Substitutions in a nanobody designed against a UPF0033 domain-containing protein

The nanobody covered a largely helical surface of a UPF0033 domain-containing protein from Bacillota, together with an adjoining loop. This surface presented a mixture of nonpolar and charged side chains. All structures and outcomes below were computed predictions, untested by experiment.

Target sequence: MIEVDCLGEICPVPIIRIKENLKSMKSGDSIKVVTDHSCTQQSVMDFFKNKKFKVQCEEVINGVWEITVIKG

Starting nanobody sequence: QVQLVESGGGLVQPRGSLRLSCAASGFVESIHWISWYRQAPGKEREMVSTINMRSGELNYSDSVKGRFTISRDNAKNTVYLHMNSLKPEDTAVYYCNALLDEGYPWGQGTQVTVSS

Here is the predicted structure of the unmutated complex.
């Protein structure tokens, strides 16, 4: 699993970071992004909608989210 | 399949204003975000402001917040960066960039110079 620290990063930086890593990932691989911007969840879900990816999001502490994208 | 062309750069005095344009052409329906970046001599390219072309969400870096405004004209497929209260530190080449479904094209850049 690849982990990417996006604390303090504004949209669309987290999406760009995910895309940069996707080229080296195989089906079933995952990437986890840590963010403190609530808009990132919806932006990632919208960007990967209708693609072969699974997106999961969890608020791990108040104001901090972990977003996991799994390559299908 | 998306081309971006910046314009509007120039020489301006401190506390002056400029408006930059980023005109998009080609398959513009694929654009999720338009972003402005800048790169000063000897420095890394830094994000300045972004706009979500689907939702209208706007973002600004702390260095320009309150001085710069990003906007769009959908009829012209153009995004603007309105720069006010310009400082010598704002001197840089300004680039626009598009986040697409596939690809991340850049424009050629436009020079902004704020005299010291």
């Amino acid at each position: 699993m690849i982990e990417v620290d996006c604390l303090g990063e504004i949209c669309p930086v987290p999406i760009i970071r995910i895309k940069e890593n996707l080229k080296s990932m195989k089906s079933g691989d995952s990437i986890k992004v840590v963010t403190d911007h609530s808009c990132t969840q919806q932006s990632v879900m919208d960007f990967f909608k209708n693609k072969k990816f699974k997106v999961q999001c969890e608020e791990v502490i108040n104001g901090v989210w972990e977003i996991t994208v799994i390559k299908g | 399949q998306v081309q971006l062309v910046e314009s509007g750069g120039g020489l301006v005095q401190p506390r002056g204003s400029l408006r930059l344009s980023c005109a998009a052409s080609g398959f513009v329906e694929s654009i999720h975000w338009i972003s402005w970046y800048r790169q000063a001599p000897g420095k890394e390219r830094e994000m300045v402001s972004t706009i979500n072309m689907r939702s209208g969400e706007l973002n600004y870096s702390d260095s320009v917040k309150g001085r710069f405004t990003i906007s769009r004209d959908n009829a012209k497929n153009t995004v603007y960066l309105h720069m006010n209260s310009l400082k010598p530190e704002d001197t840089a080449v300004y680039y626009c960039n598009a986040l697409l479904d596939e690809g991340y094209p850049w424009g050629q850049g436009t020079q902004v110079t704020v005299s010291s």

Residues were numbered sequentially along each chain, not by an antibody convention. Every substitution was made in the binder, and each mutant was built on and compared with the running best, initially the starting nanobody.

(1) Binding was evaluated for W33Y, which was predicted to neither help nor hurt. In CDR1, tyrosine lay against target Cys11 and Pro12, as tryptophan had, and added a hydrogen bond to target Ser43. Possibly offsetting this, binder Thr50 lost its hydrogen bond to the target Cys11 backbone, and binder Glu57 lost contact with target Cys39. Trp33 was kept.

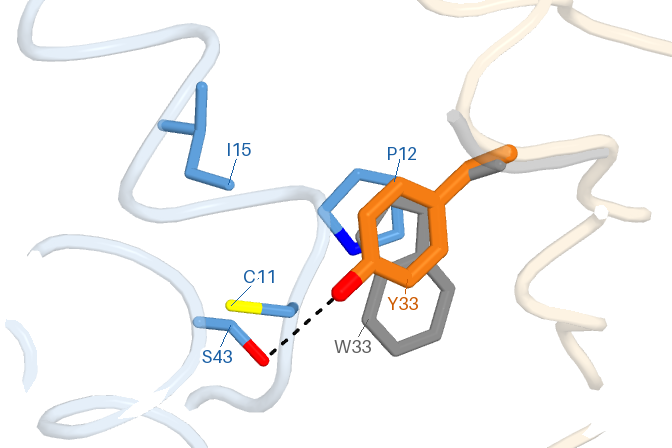
W33Y, with the old side chain in gray, the new one in orange, and target Cys11, Pro12, Ile15 and Ser43 in blue. In every panel, a dashed line is a polar contact in that particular model; the description keeps to bonds found in a majority of the models.

(2) With G103N, the predicted affinity of the running best was retained. Both glycine and asparagine at this CDR3 position only grazed target Lys19. A new hydrogen bond between binder Tyr104 and target Glu20 brought no evident benefit, and the substitution was dropped.

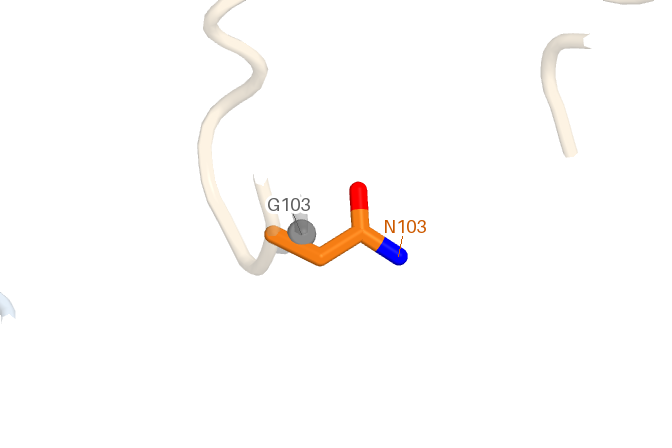
G103N, with no target residue near enough to be drawn.

(3) The modelled grip of the D101F mutant on the target tightened greatly. In CDR3, Asp101 had formed a salt bridge with target Lys51. Phenylalanine kept the backbone hydrogen bond to target Lys19 and nestled among target Leu22, Phe47, Phe48, Lys51 and Phe53, while binder Arg54 gained a salt bridge to target Asp46. Burying a ring in this mostly nonpolar patch probably outweighed the lost charge pair. This mutant became the running best.

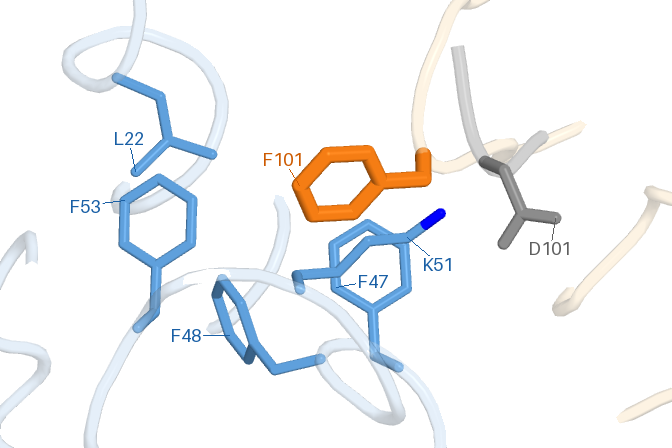
D101F with target Leu22, Phe47, Phe48, Lys51 and Phe53.

(4) The F101D/Y104M mutant was predicted to bind more loosely than the running best. In CDR3, methionine took over tyrosine's contact with target Ile16. Aspartate kept only the backbone bond to target Lys19, and binder Arg54 lost its salt bridge. Vacating the aromatic patch was the likelier cause, although the substitutions were not separated here. Neither was adopted.

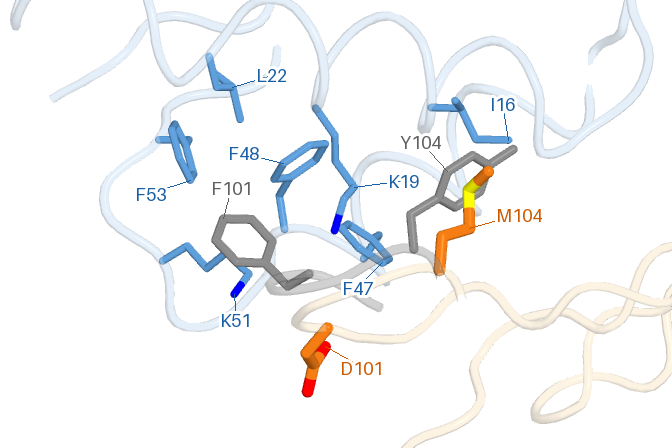
F101D and Y104M with target residues including Ile16, Lys19, Phe47 and Phe48.

(5) Binding was evaluated for R54Q with F101Y, which together were predicted to hurt it severely. In CDR2, neutral glutamine gave up the salt bridge and scarcely reached target Asp46. Tyrosine still met target Phe47, Phe48 and Lys51, but no longer Leu22 or Phe53, perhaps because its hydroxyl was costly to bury. Either change could have contributed, and a new backbone bond from binder Gly103 to target Lys19 did not compensate. Both were discarded.

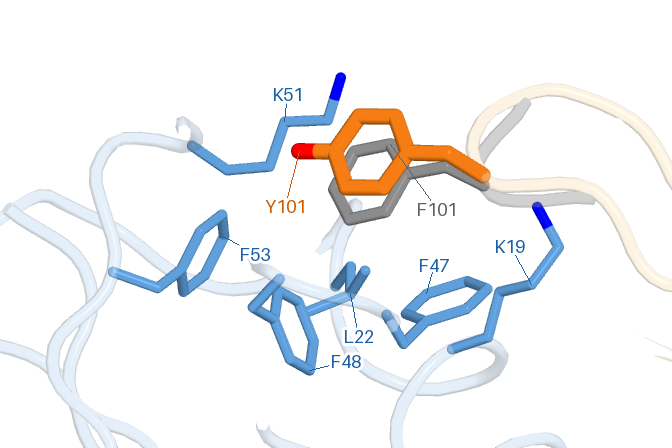
F101Y with target Lys19, Leu22, Phe47, Phe48, Lys51 and Phe53.

(6) With F101P, predicted affinity diminished versus the running best. Proline preserved the backbone bond to target Lys19 but rested against Phe47 alone. Its small ring apparently could not span the patch covered by phenylalanine, which was retained.

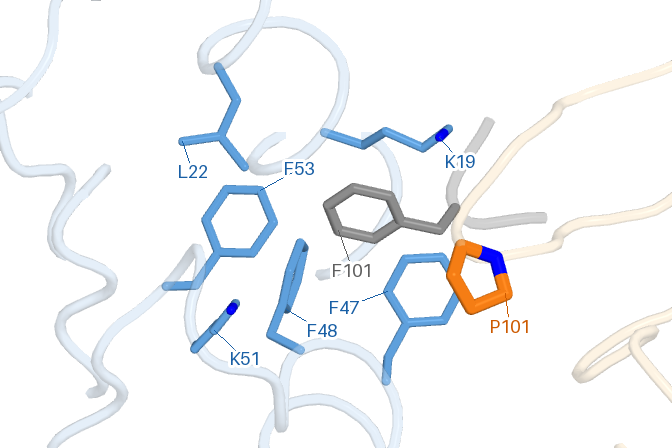
F101P with target residues including Lys19, Phe47 and Phe48.

(7) The modelled grip of the N59Y mutant neither tightened nor loosened. In CDR2, asparagine had touched target Ile10; tyrosine also reached Cys11 and hydrogen-bonded to the target Ser38 backbone. Binder Glu57 gained hydrogen bonds and packing with target Thr40, but binder Thr50 lost its bond to target Cys11. The added contacts gave no apparent net advantage, so Asn59 stayed.

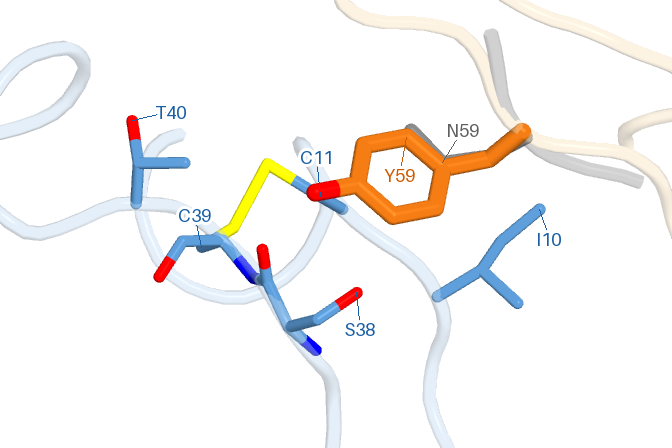
N59Y with target Ile10, Cys11, Ser38, Cys39 and Thr40.

(8) The F101E/G103E mutant was predicted to bind far more loosely than the running best. Binder Glu101 formed a salt bridge with target Lys51 but lost the aromatic patch and the backbone bond to target Lys19. Binder Glu103 made no lasting contact, where glycine had brushed Lys19. A charge pair again seemed a poor exchange for nonpolar burial, though either glutamate could have done harm. Neither was kept.

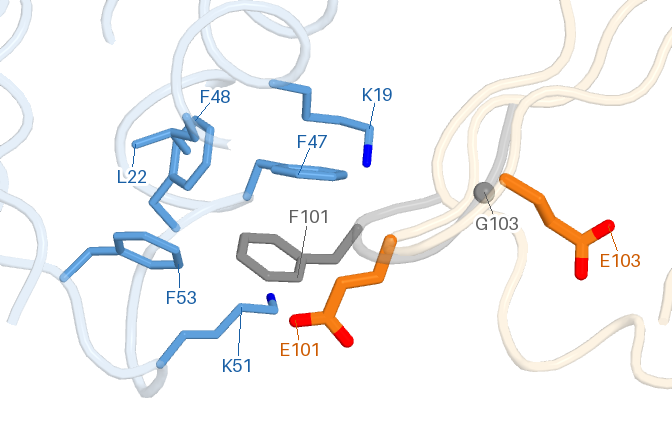
F101E and G103E with target residues including Lys19, Phe47 and Lys51.

(9) Binding was evaluated for S35L with Y104M, which together were predicted to help. In CDR1, leucine pressed against target Pro12, which serine had hardly reached, while methionine replaced tyrosine against target Ile16. Binder Gly103 gained a backbone bond to target Lys19, and framework Met47 lost contact with target Pro12. A closer nonpolar fit at either site was plausible. Both substitutions joined D101F in the running best.

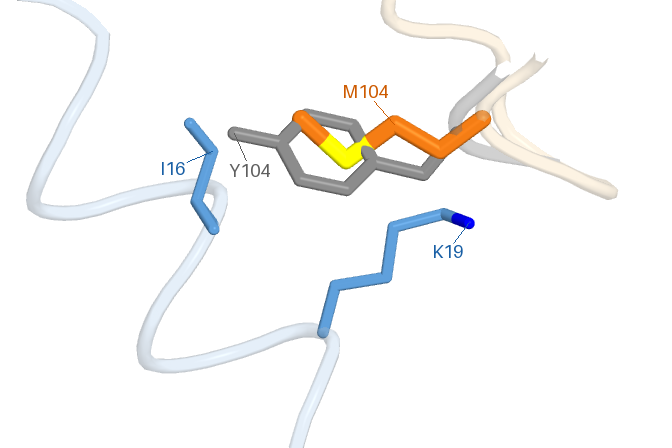
Y104M with target Ile16 and Lys19.

(10) With L99Q and M104L, predicted affinity diminished sharply. In CDR3, Leu99 had lain among target Pro12, Ile15, Ile16, Lys19 and Phe47, with binder Met104 against Ile16. The mutant could not be placed reliably on the target, so its contacts were unknown. A polar amide in leucine's hydrophobic seat was a plausible cause, but M104L could not be excluded. The running best was unchanged.

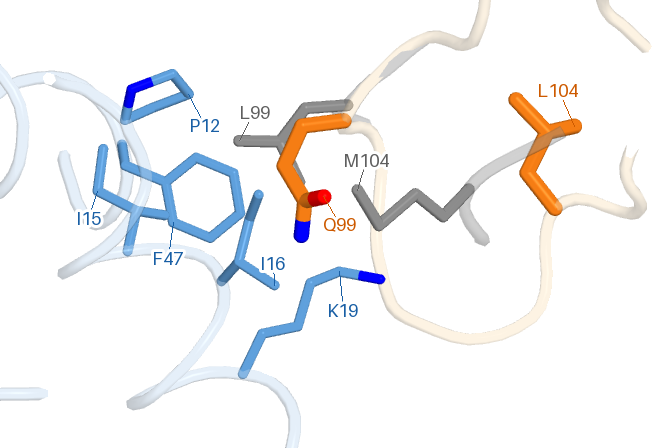
L99Q and M104L laid onto the earlier design's pose, with target Pro12, Ile15, Ile16, Lys19 and Phe47.

(11) The modelled grip of the W33T/F101Y mutant loosened greatly. Binder Trp33 had covered target Cys11 and Pro12, and binder Phe101 had met target Phe47, Phe48 and Lys51; no dependable arrangement emerged for the mutant. Threonine's small size, tyrosine's added hydroxyl, or both might have been responsible. Neither substitution was carried forward.

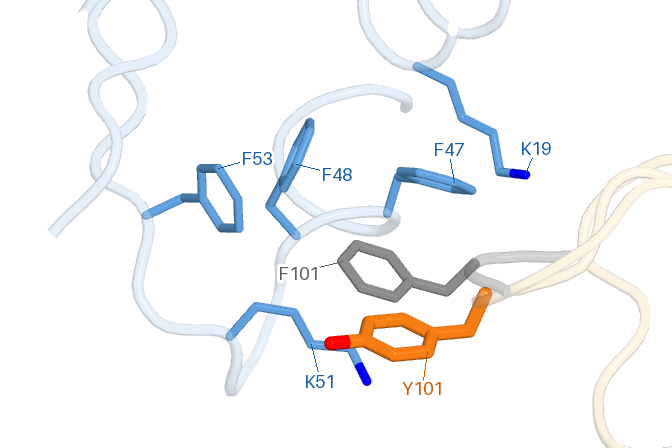
F101Y laid onto the earlier design's pose, with target Lys19, Phe47, Phe48, Lys51 and Phe53.

(12) The L35S mutant was probably indistinguishable from the running best in predicted binding. Restoring serine left only a glancing contact with target Pro12, which binder Met47 touched again, and binder Gly103 lost its bond to target Lys19. Because Met104 remained, this reversion suggested that Y104M supplied most of the gain in mutant 9, although the contacts did not show why. The running best kept Leu35.

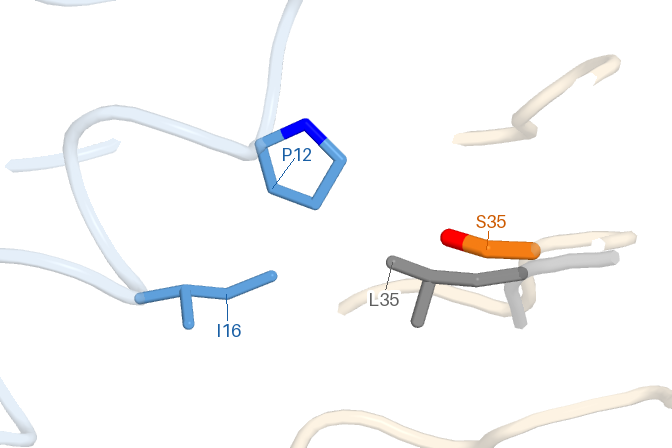
L35S with target Pro12 and Ile16.

(13) Binding was evaluated for L99D, which was predicted to hurt it severely. Leucine had contacted target Pro12, Ile15, Ile16, Lys19 and Phe47, whereas the mutant yielded no trustworthy complex. This single substitution implicated position 99 directly, probably because stripping water from a carboxylate is costly in such nonpolar surroundings. Leu99 was retained.

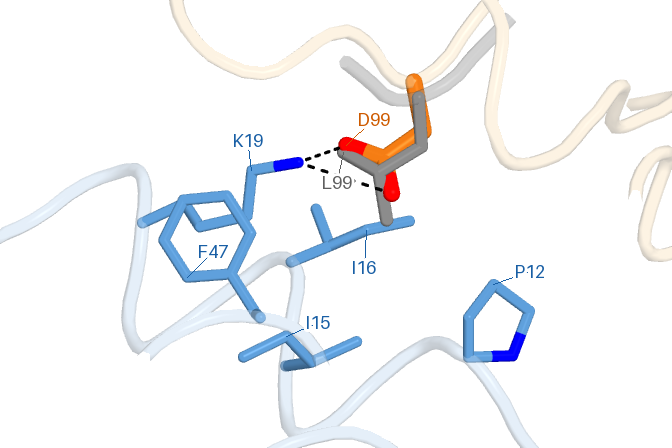
L99D with target Pro12, Ile15, Ile16, Lys19 and Phe47.

(14) With S55F and E57Y, predicted affinity improved over the running best. In CDR2, Ser55 had made no persistent contact, whereas phenylalanine lay against target Gln42 and Asp46. Tyrosine kept glutamate's contact with target Cys39 and added packing and a hydrogen bond with Gln42. Binder His32 also met and hydrogen-bonded to target Asp46, and binder Trp33 reached target Ser43. The rings appeared to extend the interface along this helix, though their separate effects were unresolved. Both entered the running best.

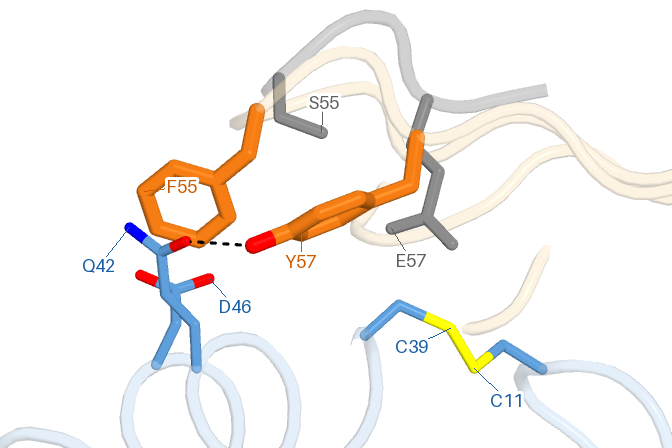
S55F and E57Y with target Cys11, Cys39, Gln42 and Asp46.

(15) The modelled grip of the F101L mutant loosened. Leucine kept the backbone bond to target Lys19 and the contact with Phe47, but lost Phe48 and Lys51. Binder Arg54 also came near the similarly charged target Lys49. Hydrophobicity alone seemed insufficient without the reach of the phenyl ring, and Phe101 stayed.

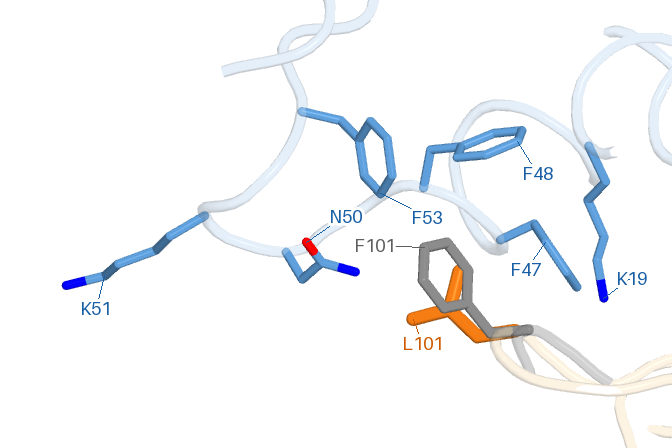
F101L with target residues including Lys19, Phe47, Phe48 and Lys51.

(16) The L35F/N59R mutant was predicted to bind far more loosely than the running best. Phenylalanine reached target Ile16 as well as Pro12, while arginine held target Ile10 but lost Cys11. Binder Arg54 and Phe101 gained packing on target Asp46 and Phe53, respectively. However, binder Met47 parted from target Ile10 and Val13, and binder Trp33 from target Ser43. One or both larger side chains may have crowded their neighbours, and both were discarded.

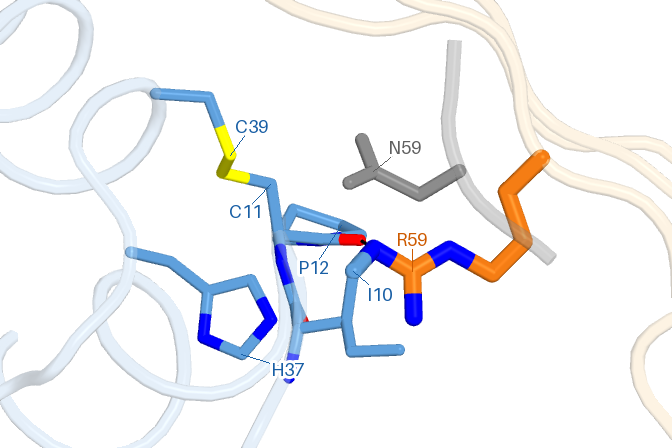
N59R with target Ile10, Cys11, Pro12, His37 and Cys39.

(17) Binding was evaluated for W33F with R54K, which together were predicted to hurt it. Phenylalanine preserved tryptophan's contacts with target Cys11, Pro12 and Ser43. Lysine kept the salt bridge to target Asp46 and lay against it, but also approached target Lys49. Binder Asn52 gained a hydrogen bond to target Ser43, and binder Phe101 touched target Phe53. Charge repulsion or the smaller ring might have explained the decline, but the contacts did not settle this. Neither substitution was adopted.

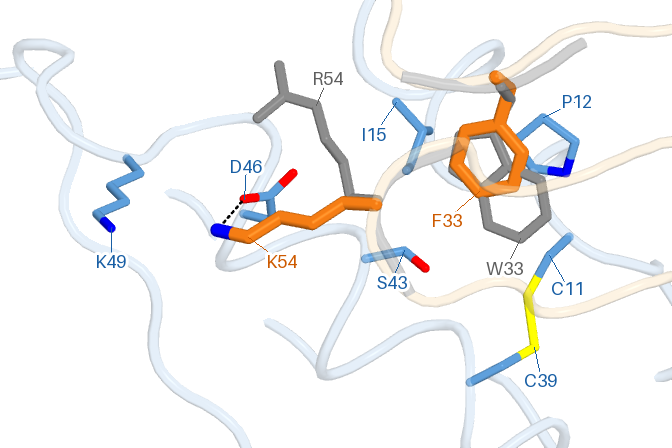
W33F and R54K with target residues including Cys11, Pro12, Ser43, Asp46 and Lys49.

The overall best was mutant 14, carrying S35L, S55F, E57Y, D101F and Y104M. It was predicted to bind far better than the starting nanobody, and its interface was modelled with confidence.

Final nanobody sequence: QVQLVESGGGLVQPRGSLRLSCAASGFVESIHWILWYRQAPGKEREMVSTINMRFGYLNYSDSVKGRFTISRDNAKNTVYLHMNSLKPEDTAVYYCNALLFEGMPWGQGTQVTVSS

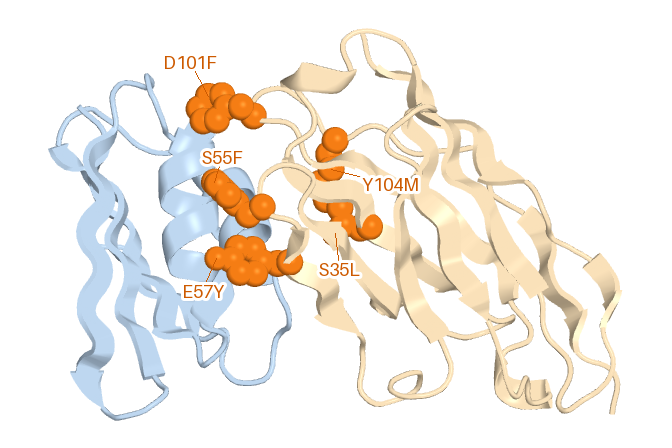
The whole final complex, with the target in pale blue, the binder in pale orange, and side chains differing from the start as orange spheres.

Overall, the predictions favored a hydrophobic CDR3, with Leu99 against target Pro12, Ile15, Ile16 and Phe47, and Phe101 against target Phe47, Phe48 and Lys51. Methionine appeared preferable to tyrosine at binder position 104, beside target Ile16, while the CDR3 backbone hydrogen-bonded to target Lys19. In CDR2, the aromatic pair Phe55 and Tyr57 was favored over target Cys39, Gln42 and Asp46. The best design also kept Arg54 opposite target Asp46 and a large ring at position 33 over target Cys11 and Pro12, where tyrosine did about as well as tryptophan. Binder position 35 accepted serine or leucine.

The predictions disfavored aspartate at binder position 99, and aspartate, proline or leucine at 101. Other changes fared poorly only in pairs and so warranted more tentative avoidance: L99Q with M104L, glutamate or tyrosine at 101, smaller residues than tyrosine at 33, replacement of Arg54, and added bulk at both 35 and 59. Extra hydrogen bonds or salt bridges did not by themselves ensure better predicted binding; the clearest gain came from covering the target's nonpolar surface with a side chain of suitable size and shape.